Mutating an antibody Fv against a DUF411 protein

The starting antibody covers a helix and the loop that follows it on a DUF411 domain-containing protein from Azospirillaceae. This surface is largely basic, with a prominent glutamate and some hydrophobic side chains.

Target: MRTDAMRSFKTLALALALTTPAGAFAATLHKTPGCGCCEDHAEHLRQNGIAVTSVESPDLDRLRAAHGVPEELVGCHMLEIDGYVVEGHVSARTIKRLLAERPAVKGISMPGMPTGSPGMGGPKTEPFVIHSFGGADGQAVYEVE

Starting Fv: VH: EVQLVESGGGLIQPGGSLRLSCVVSGFTISKNAMSWIRQAPGKGLEWVSVIRLNGGTSYADSVKGRFTISRDSSQNTLYLQMNSLRAEDTAVYYCARSSIYIDAWGQGTLVTVSS VL: DIQMTQSPSPLSASVGDRVTITCQASQDNAIFLNWYQQKPGKAPKLLIHDADILQAGVPSRFSGSGSGTDFTFTISSLQPEDIATYYCQQVSSSSYTFGGGTKVEIK

Co-folded model of the target and the binder:
Amino acid sequence: MRTDAMRSFKTLALALALTTPAGAFAATLHKTPGCGCCEDHAEHLRQNGIAVTSVESPDLDRLRAAHGVPEELVGCHMLEIDGYVVEGHVSARTIKRLLAERPAVKGISMPGMPTGSPGMGGPKTEPFVIHSFGGADGQAVYEVE
Amino acid sequence: EVQLVESGGGLIQPGGSLRLSCVVSGFTISKNAMSWIRQAPGKGLEWVSVIRLNGGTSYADSVKGRFTISRDSSQNTLYLQMNSLRAEDTAVYYCARSSIYIDAWGQGTLVTVSS
Amino acid sequence: DIQMTQSPSPLSASVGDRVTITCQASQDNAIFLNWYQQKPGKAPKLLIHDADILQAGVPSRFSGSGSGTDFTFTISSLQPEDIATYYCQQVSSSSYTFGGGTKVEIK
């Protein structure tokens, strides 16, 4: 019985797919059920060349902890994109910068739900500070929008 | 003052190898994405390769498998190892600081691939 | 790699003319679009980044627009010192490719 599992494990190591997606990134947006601003943010990203699939995640706080999102940097929802975590209503431009520069961090966050941020209504009345986390320098300002 | 100084260009036969160097000053190389860009005589700019902040690399299809970009943070130096050189690799090679745009260029070093 | 198709190439215009150069990306892969000027014997100079953001010190007669796969660079009133070759460049997670260039000459 154990011999079959060992043989299967060895034979399954043969095919290494060398596929990197050509074209738009496949990103997963984790949100609480019924989050309208999360869907509006997803649409903002899609309109800017980021292919987003929304997933309802009732236990979002556990998912955040598993991905190393600091409690003080919790935003509205969590995006997984190409090995990075993006928390909250971060603009498509800042996400594109992240993917182009590839800093040595776990992710970035816009805490809360600032009025006027992508997917939120109302005017922008304050700077949007995006923090990086999970790097050698701990938390740092990544961008101010 | 930001400076990027390329070296290591020269005349080489097809199939040969060459290593380019770019010494940078005025900034820390590992805190910036860095690129090689080339320009064949009388032709346009062609991106060759990038090394990003996390050390991840990408290559133009025309050089993939033959060229390797690397850096040495202790010497503040960017490298391009060029193997299996072809006549179409003849160009001036520029070192560039390249985050989401290029804001600093070197003077270039000429590589000529000819029998 | 994302291919950048730049047109026209070349371009002749008179001093004072509005000059328009276009770039089209082969795919919309979350790209940044930049514009550079290269004068003969010189390294390229950044004019515009992120499609429409003018670099500091660049004259206001230069502008950019566009999104997705279609981008436009404009000189509102061509000056003699604008004789140069102009390049678009896309930056994405996969590649940093240039357009073929547009040589602008005074007629």

All structures and binding effects here come from evaluating computed models, not from measurement. Numbering is sequential along each chain. Each candidate is built on, and compared with, the best design so far, called the parent sequence.

1. The first candidate changes heavy-chain serine 99 to threonine, light-chain asparagine 29 to aspartate and light-chain tyrosine 96 to leucine. The serine lies against target Glu101, the asparagine grazes target Ala24 and Phe25, and the tyrosine hydrogen-bonds to the target's Ala100 backbone. The result is a large predicted loss. No reliable binding mode emerges, though leucine's inability to make that hydrogen bond may contribute.

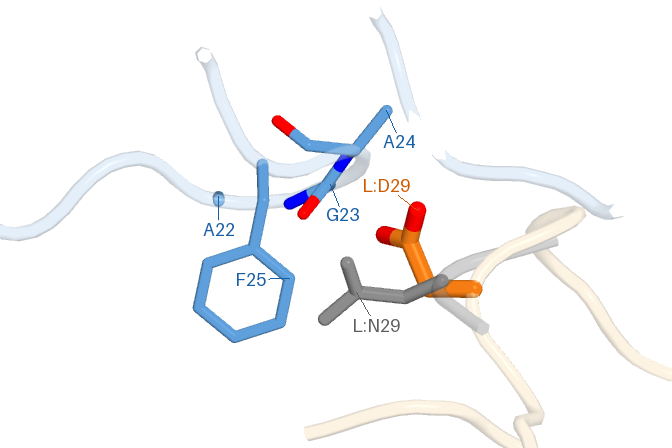
Light-chain asparagine 29 to aspartate, overlaid on the parent's pose near target Ala24 and Phe25, with the old side chain gray, the new one orange and target residues blue. In every panel, a dashed line is a polar contact in that particular model; the discussion ignores those that don't recur across predictions.

2. In the light chain, aspartate 50 goes to asparagine, serine 92 to arginine and tyrosine 96 to phenylalanine. The aspartate forms a salt bridge with target Arg93, while the serine brushes target Ala100 and the tyrosine bonds to its backbone. Predicted affinity is far lower. The complex cannot be placed reliably, perhaps because both the bridging charge and the tyrosine hydroxyl are gone.

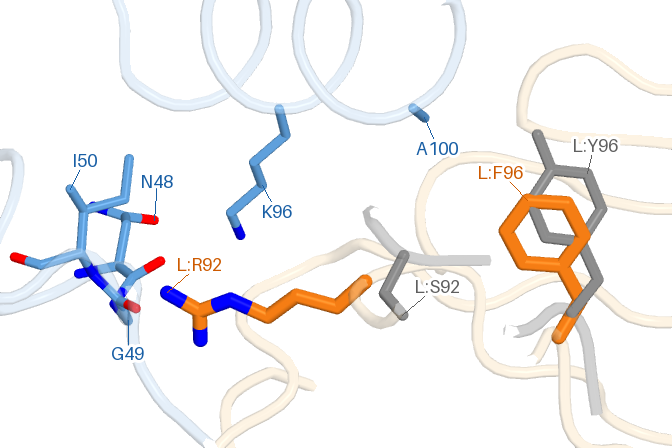
Light-chain serine 92 to arginine and tyrosine 96 to phenylalanine, overlaid on the parent's pose near target Lys96 and Ala100.

3. Heavy-chain isoleucine 100, resting against target Arg97, goes to glutamate. Light-chain aspartate 28, skimming target Ala24 and Gly49, goes to glycine, and light-chain aspartate 50, target Arg93's partner, to asparagine. These mutations are expected to hurt badly. Again there is no dependable pose; the neutralized light-chain position 50, shared with candidate 2, is one suspect.

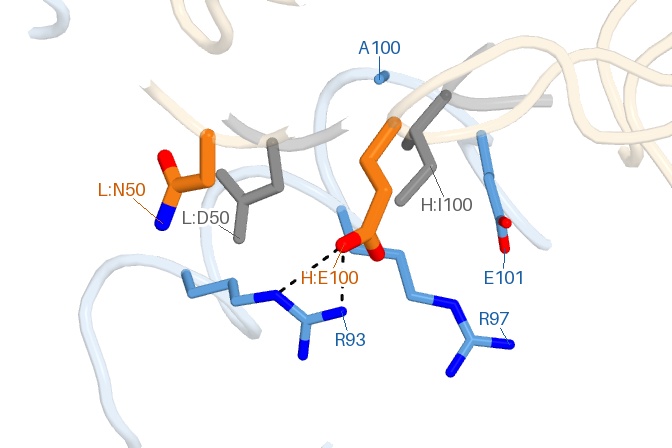
Heavy-chain isoleucine 100 to glutamate and light-chain aspartate 50 to asparagine, with target Arg93 and Arg97.

4. Heavy-chain arginine 52 goes to tyrosine, light-chain isoleucine 31 to leucine and light-chain serine 94 to tyrosine. The arginine bonds to the target's Ala100 backbone and lies along Glu101 and the like-charged Arg102. The isoleucine grazes target Lys96, and the serine has no lasting contact. A predicted gain makes this the parent sequence. The pose shifts: heavy-chain Tyr52 covers target residues 100 to 102, light-chain Leu31 meets target Lys96, Leu99 and Ala100, and light-chain Tyr94 stays free. Relieving charge repulsion while keeping a broad side chain plausibly helps.

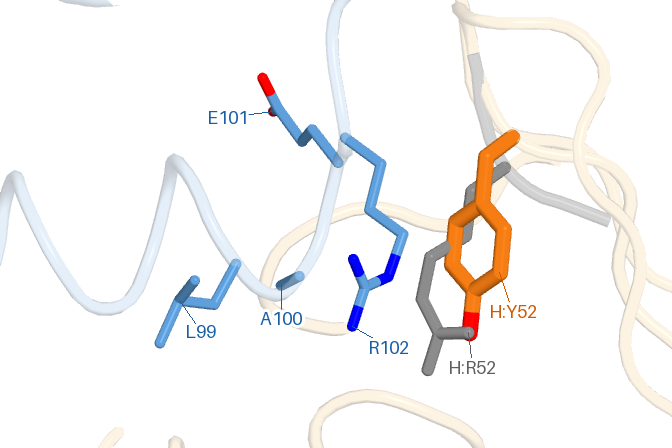
Heavy-chain arginine 52 to tyrosine, with target Ala100, Glu101 and Arg102.

5. Heavy-chain tyrosine 52 goes to glycine, light-chain leucine 31 to isoleucine and light-chain tyrosine 96 to arginine. The first two hold the contacts just described, and the third bonds to the target's Ala100 backbone. Together they are predicted to be very damaging. Light-chain Arg96 preserves that bond, but light-chain Ile31 only brushes target Asn48, and heavy-chain Gly52 scarcely reaches the target. Lost packing is the likely cost.

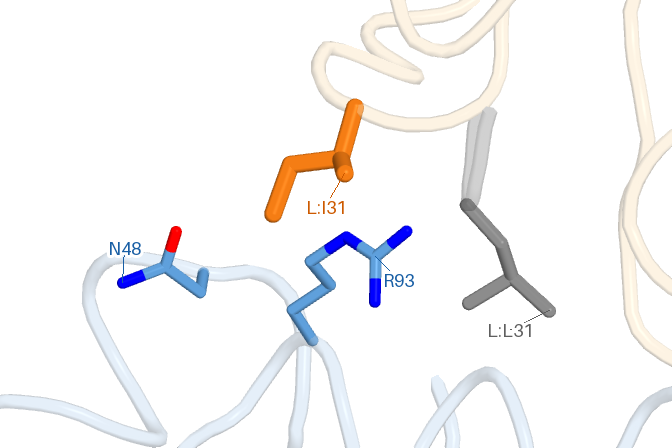
Light-chain leucine 31 to isoleucine near target Asn48 and Arg93, with the parent overlaid on the new pose.

6. Here heavy-chain tyrosine 52, over target residues 100 to 102, goes to tryptophan. Light-chain aspartate 28, now without a stable contact, goes to threonine, and light-chain phenylalanine 32, spanning target Arg93, Lys96 and Arg97, to asparagine. Predicted affinity is lower. The tryptophan keeps a similar footprint, but neither threonine nor asparagine engages, and light-chain Tyr96 loses its hydrogen bond. The missing phenyl ring probably matters, since it can lie along the aliphatic stems of basic residues.

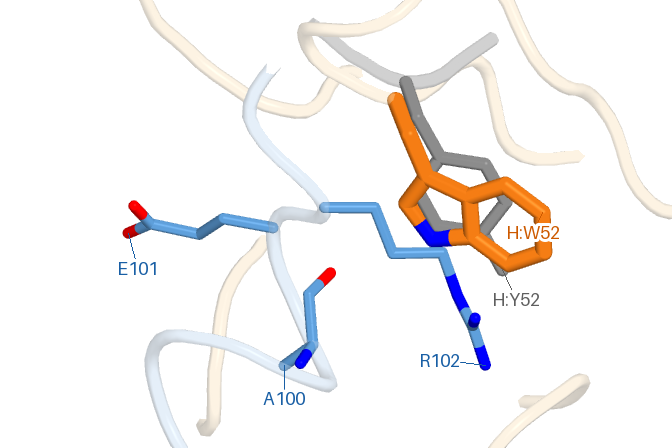
Heavy-chain tyrosine 52 to tryptophan, with target Ala100, Glu101 and Arg102.

7. This candidate changes light-chain phenylalanine 32 to leucine, serine 93 to glutamate and tyrosine 94 to glutamine. The phenylalanine covers the basic patch, the serine has a backbone hydrogen bond with target Arg102, and the tyrosine is unengaged. The set is expected to hurt. In a shifted pose, the leucine reaches only target Lys96, the glutamine stays free, and the salt bridge to target Arg93 breaks. The glutamate meets target Phe25 but also approaches Asp82, probably adding repulsion.

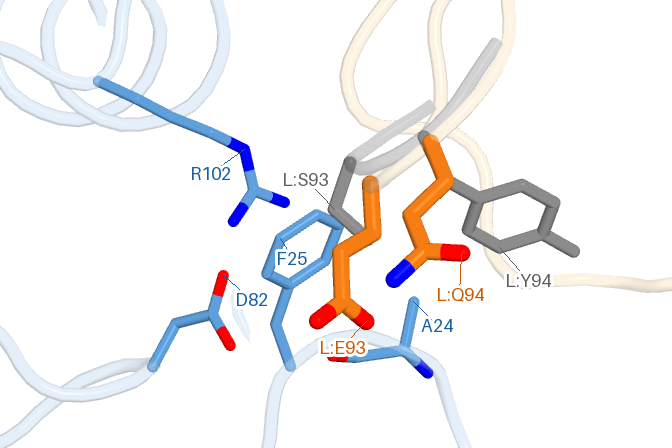
Light-chain serine 93 to glutamate and tyrosine 94 to glutamine near target Phe25, Asp82 and Arg102, with the parent overlaid on the new pose.

8. Light-chain aspartate 28 goes to tyrosine, leucine 31 to isoleucine and tyrosine 96 to arginine. The aspartate is free, the leucine contacts target Lys96, Leu99 and Ala100, and the tyrosine bonds to the Ala100 backbone. The combination is predicted to be advantageous and becomes the parent sequence. The arginine keeps the bond, the new tyrosine and isoleucine graze target Gly23 and Lys96 respectively, and light-chain Ser93 now bonds to the target's Leu99 backbone. These contacts do not clearly explain the gain. Candidate 5 shares the last two mutations, suggesting its glycine was the problem.

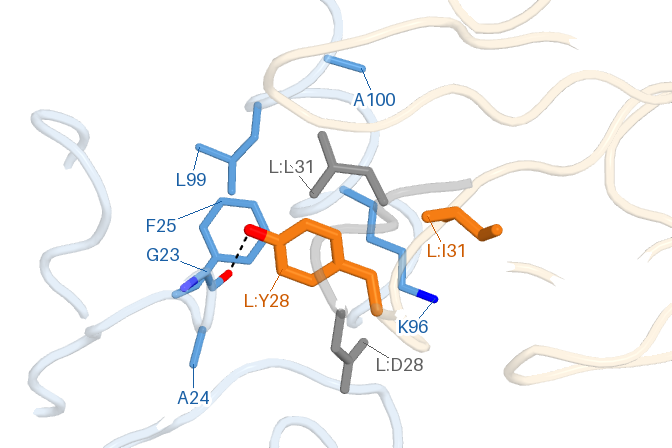
Light-chain leucine 31 to isoleucine and aspartate 28 to tyrosine, with target Gly23, Lys96, Leu99 and Ala100.

9. Heavy-chain tyrosine 52, still over target residues 100 to 102, goes to glycine, and heavy-chain isoleucine 102, which has no persistent contact, to serine. Light-chain tyrosine 94, now hydrogen-bonded to target Asp82, goes to serine. The predicted loss is large. No credible pose remains, consistent with heavy-chain position 52 needing bulk.

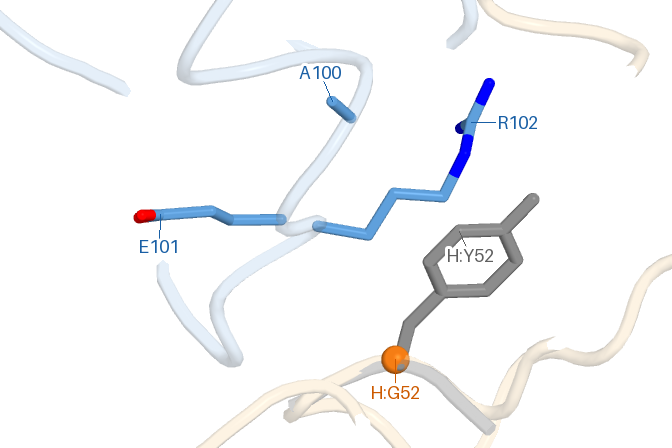
Heavy-chain tyrosine 52 to glycine, with target Ala100, Glu101 and Arg102.

10. Heavy-chain tyrosine 52 goes to leucine, heavy-chain leucine 53 to phenylalanine and light-chain phenylalanine 32 to leucine. The parent's aromatics cover their usual patches, while its leucine contacts target Glu101 and Pro103 and shares a backbone hydrogen bond with Glu101. Predicted affinity falls. Heavy-chain Leu52 retains only target Arg102, heavy-chain Phe53 loses target Pro103, and light-chain Leu32 retains only target Lys96. Leucine seems too small to replace either ring.

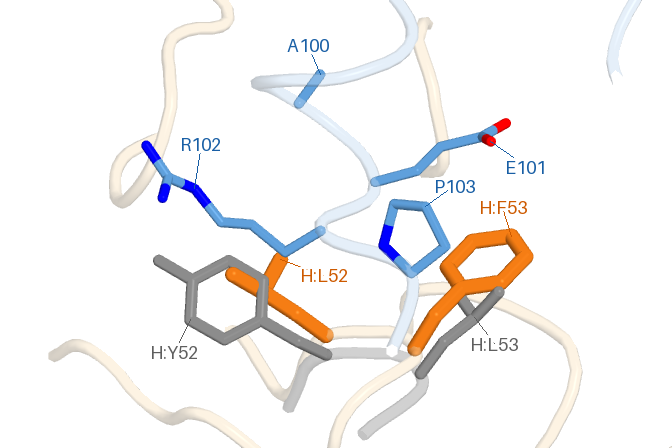
Heavy-chain leucine 53 to phenylalanine and tyrosine 52 to leucine near target Glu101, Arg102 and Pro103, with the parent overlaid on the new pose.

11. Heavy-chain leucine 53, against target Glu101 and Pro103, goes to arginine, and light-chain tyrosine 28, brushing target Gly23, to histidine. Light-chain serine 93, which contacts target Phe25 and hydrogen-bonds to Leu99 and Arg102, goes to phenylalanine. This is expected to hurt considerably. The histidine is unengaged, and the phenylalanine adds target Lys96 but forfeits the serine's hydrogen bonds. The arginine forms a salt bridge with target Glu101, but heavy-chain Ser99 loses its bond there. The lost hydrogen bonds may outweigh the additions.

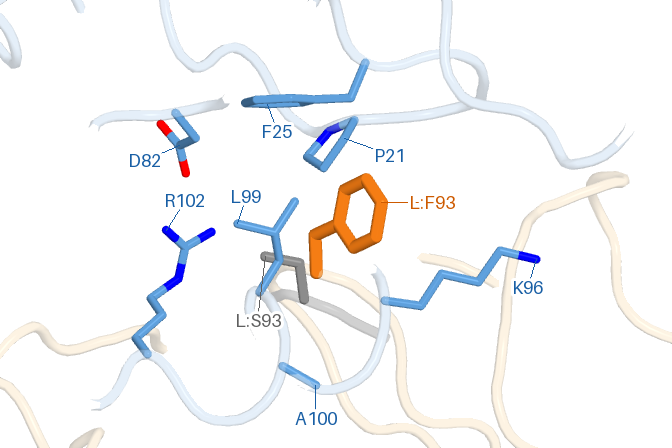
Light-chain serine 93 to phenylalanine, with target Phe25, Lys96, Leu99 and Arg102.

12. In the heavy chain, isoleucine 29 goes to valine, alanine 33 to valine and serine 99 to histidine. Only the serine consistently touches the target, hydrogen-bonding to Glu101. The mutations are expected to help, and are carried forward. Heavy-chain Val29 stays clear, while Val33 and His99 both press against target Glu101, the histidine keeping the hydrogen bond. A snugger fit around the glutamate is the likely benefit.

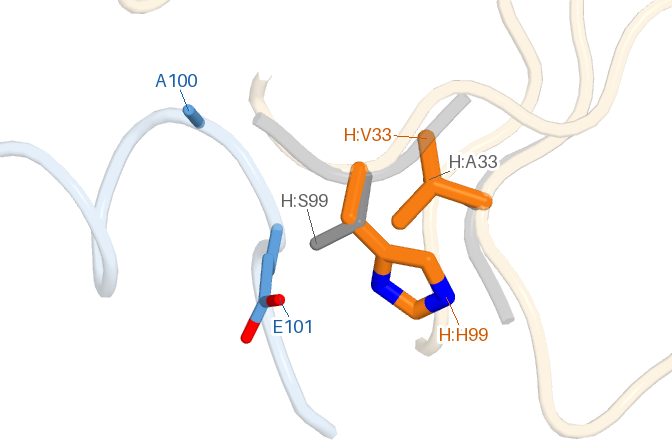
Heavy-chain serine 99 to histidine and alanine 33 to valine, with target Ala100 and Glu101.

13. Heavy-chain leucine 53 goes to valine, light-chain phenylalanine 32 to lysine and light-chain aspartate 50 to arginine. The leucine sits against target Glu101 and Pro103, the phenylalanine spans the basic patch, and the aspartate pairs with target Arg93. Predicted affinity is much lower. No trustworthy pose is found, plausibly because the new positive charges repel that patch.

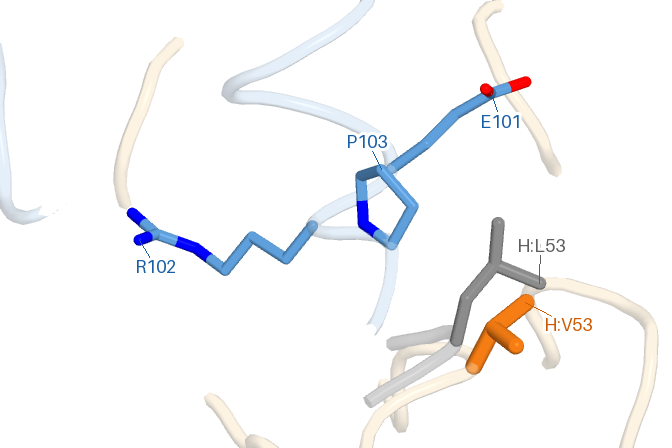
Heavy-chain leucine 53 to valine, overlaid on the parent's pose near target Glu101, Arg102 and Pro103.

14. Heavy-chain leucine 53, beside target Glu101 and Pro103, goes to phenylalanine. Light-chain alanine 30, touching target Gly49 and Lys96, goes to leucine, as does light-chain phenylalanine 32 on the basic patch. The outcome is a predicted loss. Heavy-chain Phe53 keeps its backbone bond but loses packing against target Glu101, and light-chain Leu32 again reaches only target Lys96. Light-chain Leu30 adds target Phe25, Asn48 and Ile50, and new salt bridges form, but these apparently cannot compensate.

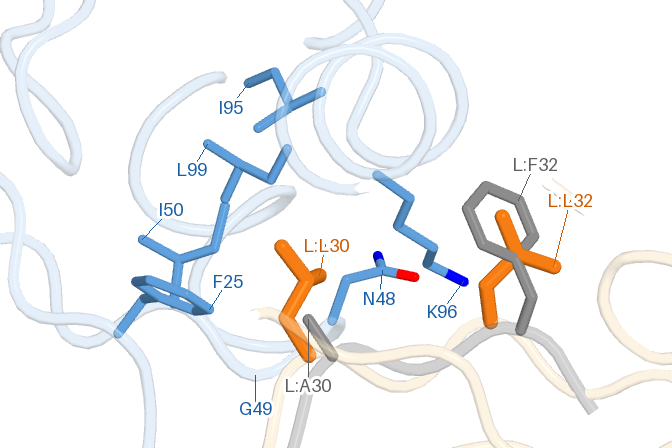
Light-chain alanine 30 to leucine and phenylalanine 32 to leucine, with target Phe25, Asn48, Ile50 and Lys96.

Candidate 12 is the best overall, with a confidently modelled interface and predicted affinity far above the start. It carries heavy-chain Val29, Val33, Tyr52 and His99, and light-chain Tyr28, Tyr94 and Arg96.

Final Fv: VH: EVQLVESGGGLIQPGGSLRLSCVVSGFTVSKNVMSWIRQAPGKGLEWVSVIYLNGGTSYADSVKGRFTISRDSSQNTLYLQMNSLRAEDTAVYYCARSHIYIDAWGQGTLVTVSS VL: DIQMTQSPSPLSASVGDRVTITCQASQYNAIFLNWYQQKPGKAPKLLIHDADILQAGVPSRFSGSGSGTDFTFTISSLQPEDIATYYCQQVSSYSRTFGGGTKVEIK

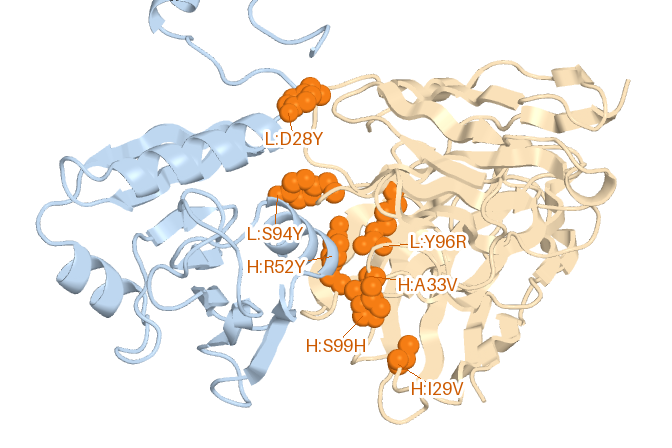
The final complex, with the target pale blue, the binder pale orange and side chains that differ from the start as orange spheres.

Because mutations always came in groups, individual preferences are inferences. Over target residues 100 to 102, the predictions favor an aromatic such as tyrosine at heavy-chain 52. Around target Glu101 they favor heavy-chain Val33, Leu53 and a hydrogen-bonding His99, with heavy-chain residues 53 and 54 making backbone bonds to the target. The basic helix face suits light-chain Phe32 and heavy-chain Ile100 for packing, and light-chain Asp50 opposite target Arg93. Light-chain 96 appears to need a donor for the target's Ala100 backbone, and light-chain 93 a small polar residue. At the edges, light-chain Tyr28 bonds to the target's Gln47 and Gly49 backbone, and light-chain Tyr94 to target Asp82. The predictions argue against shrinking heavy-chain 52 or light-chain 32, putting positive charge against the basic patch, and bringing an acid near target Asp82.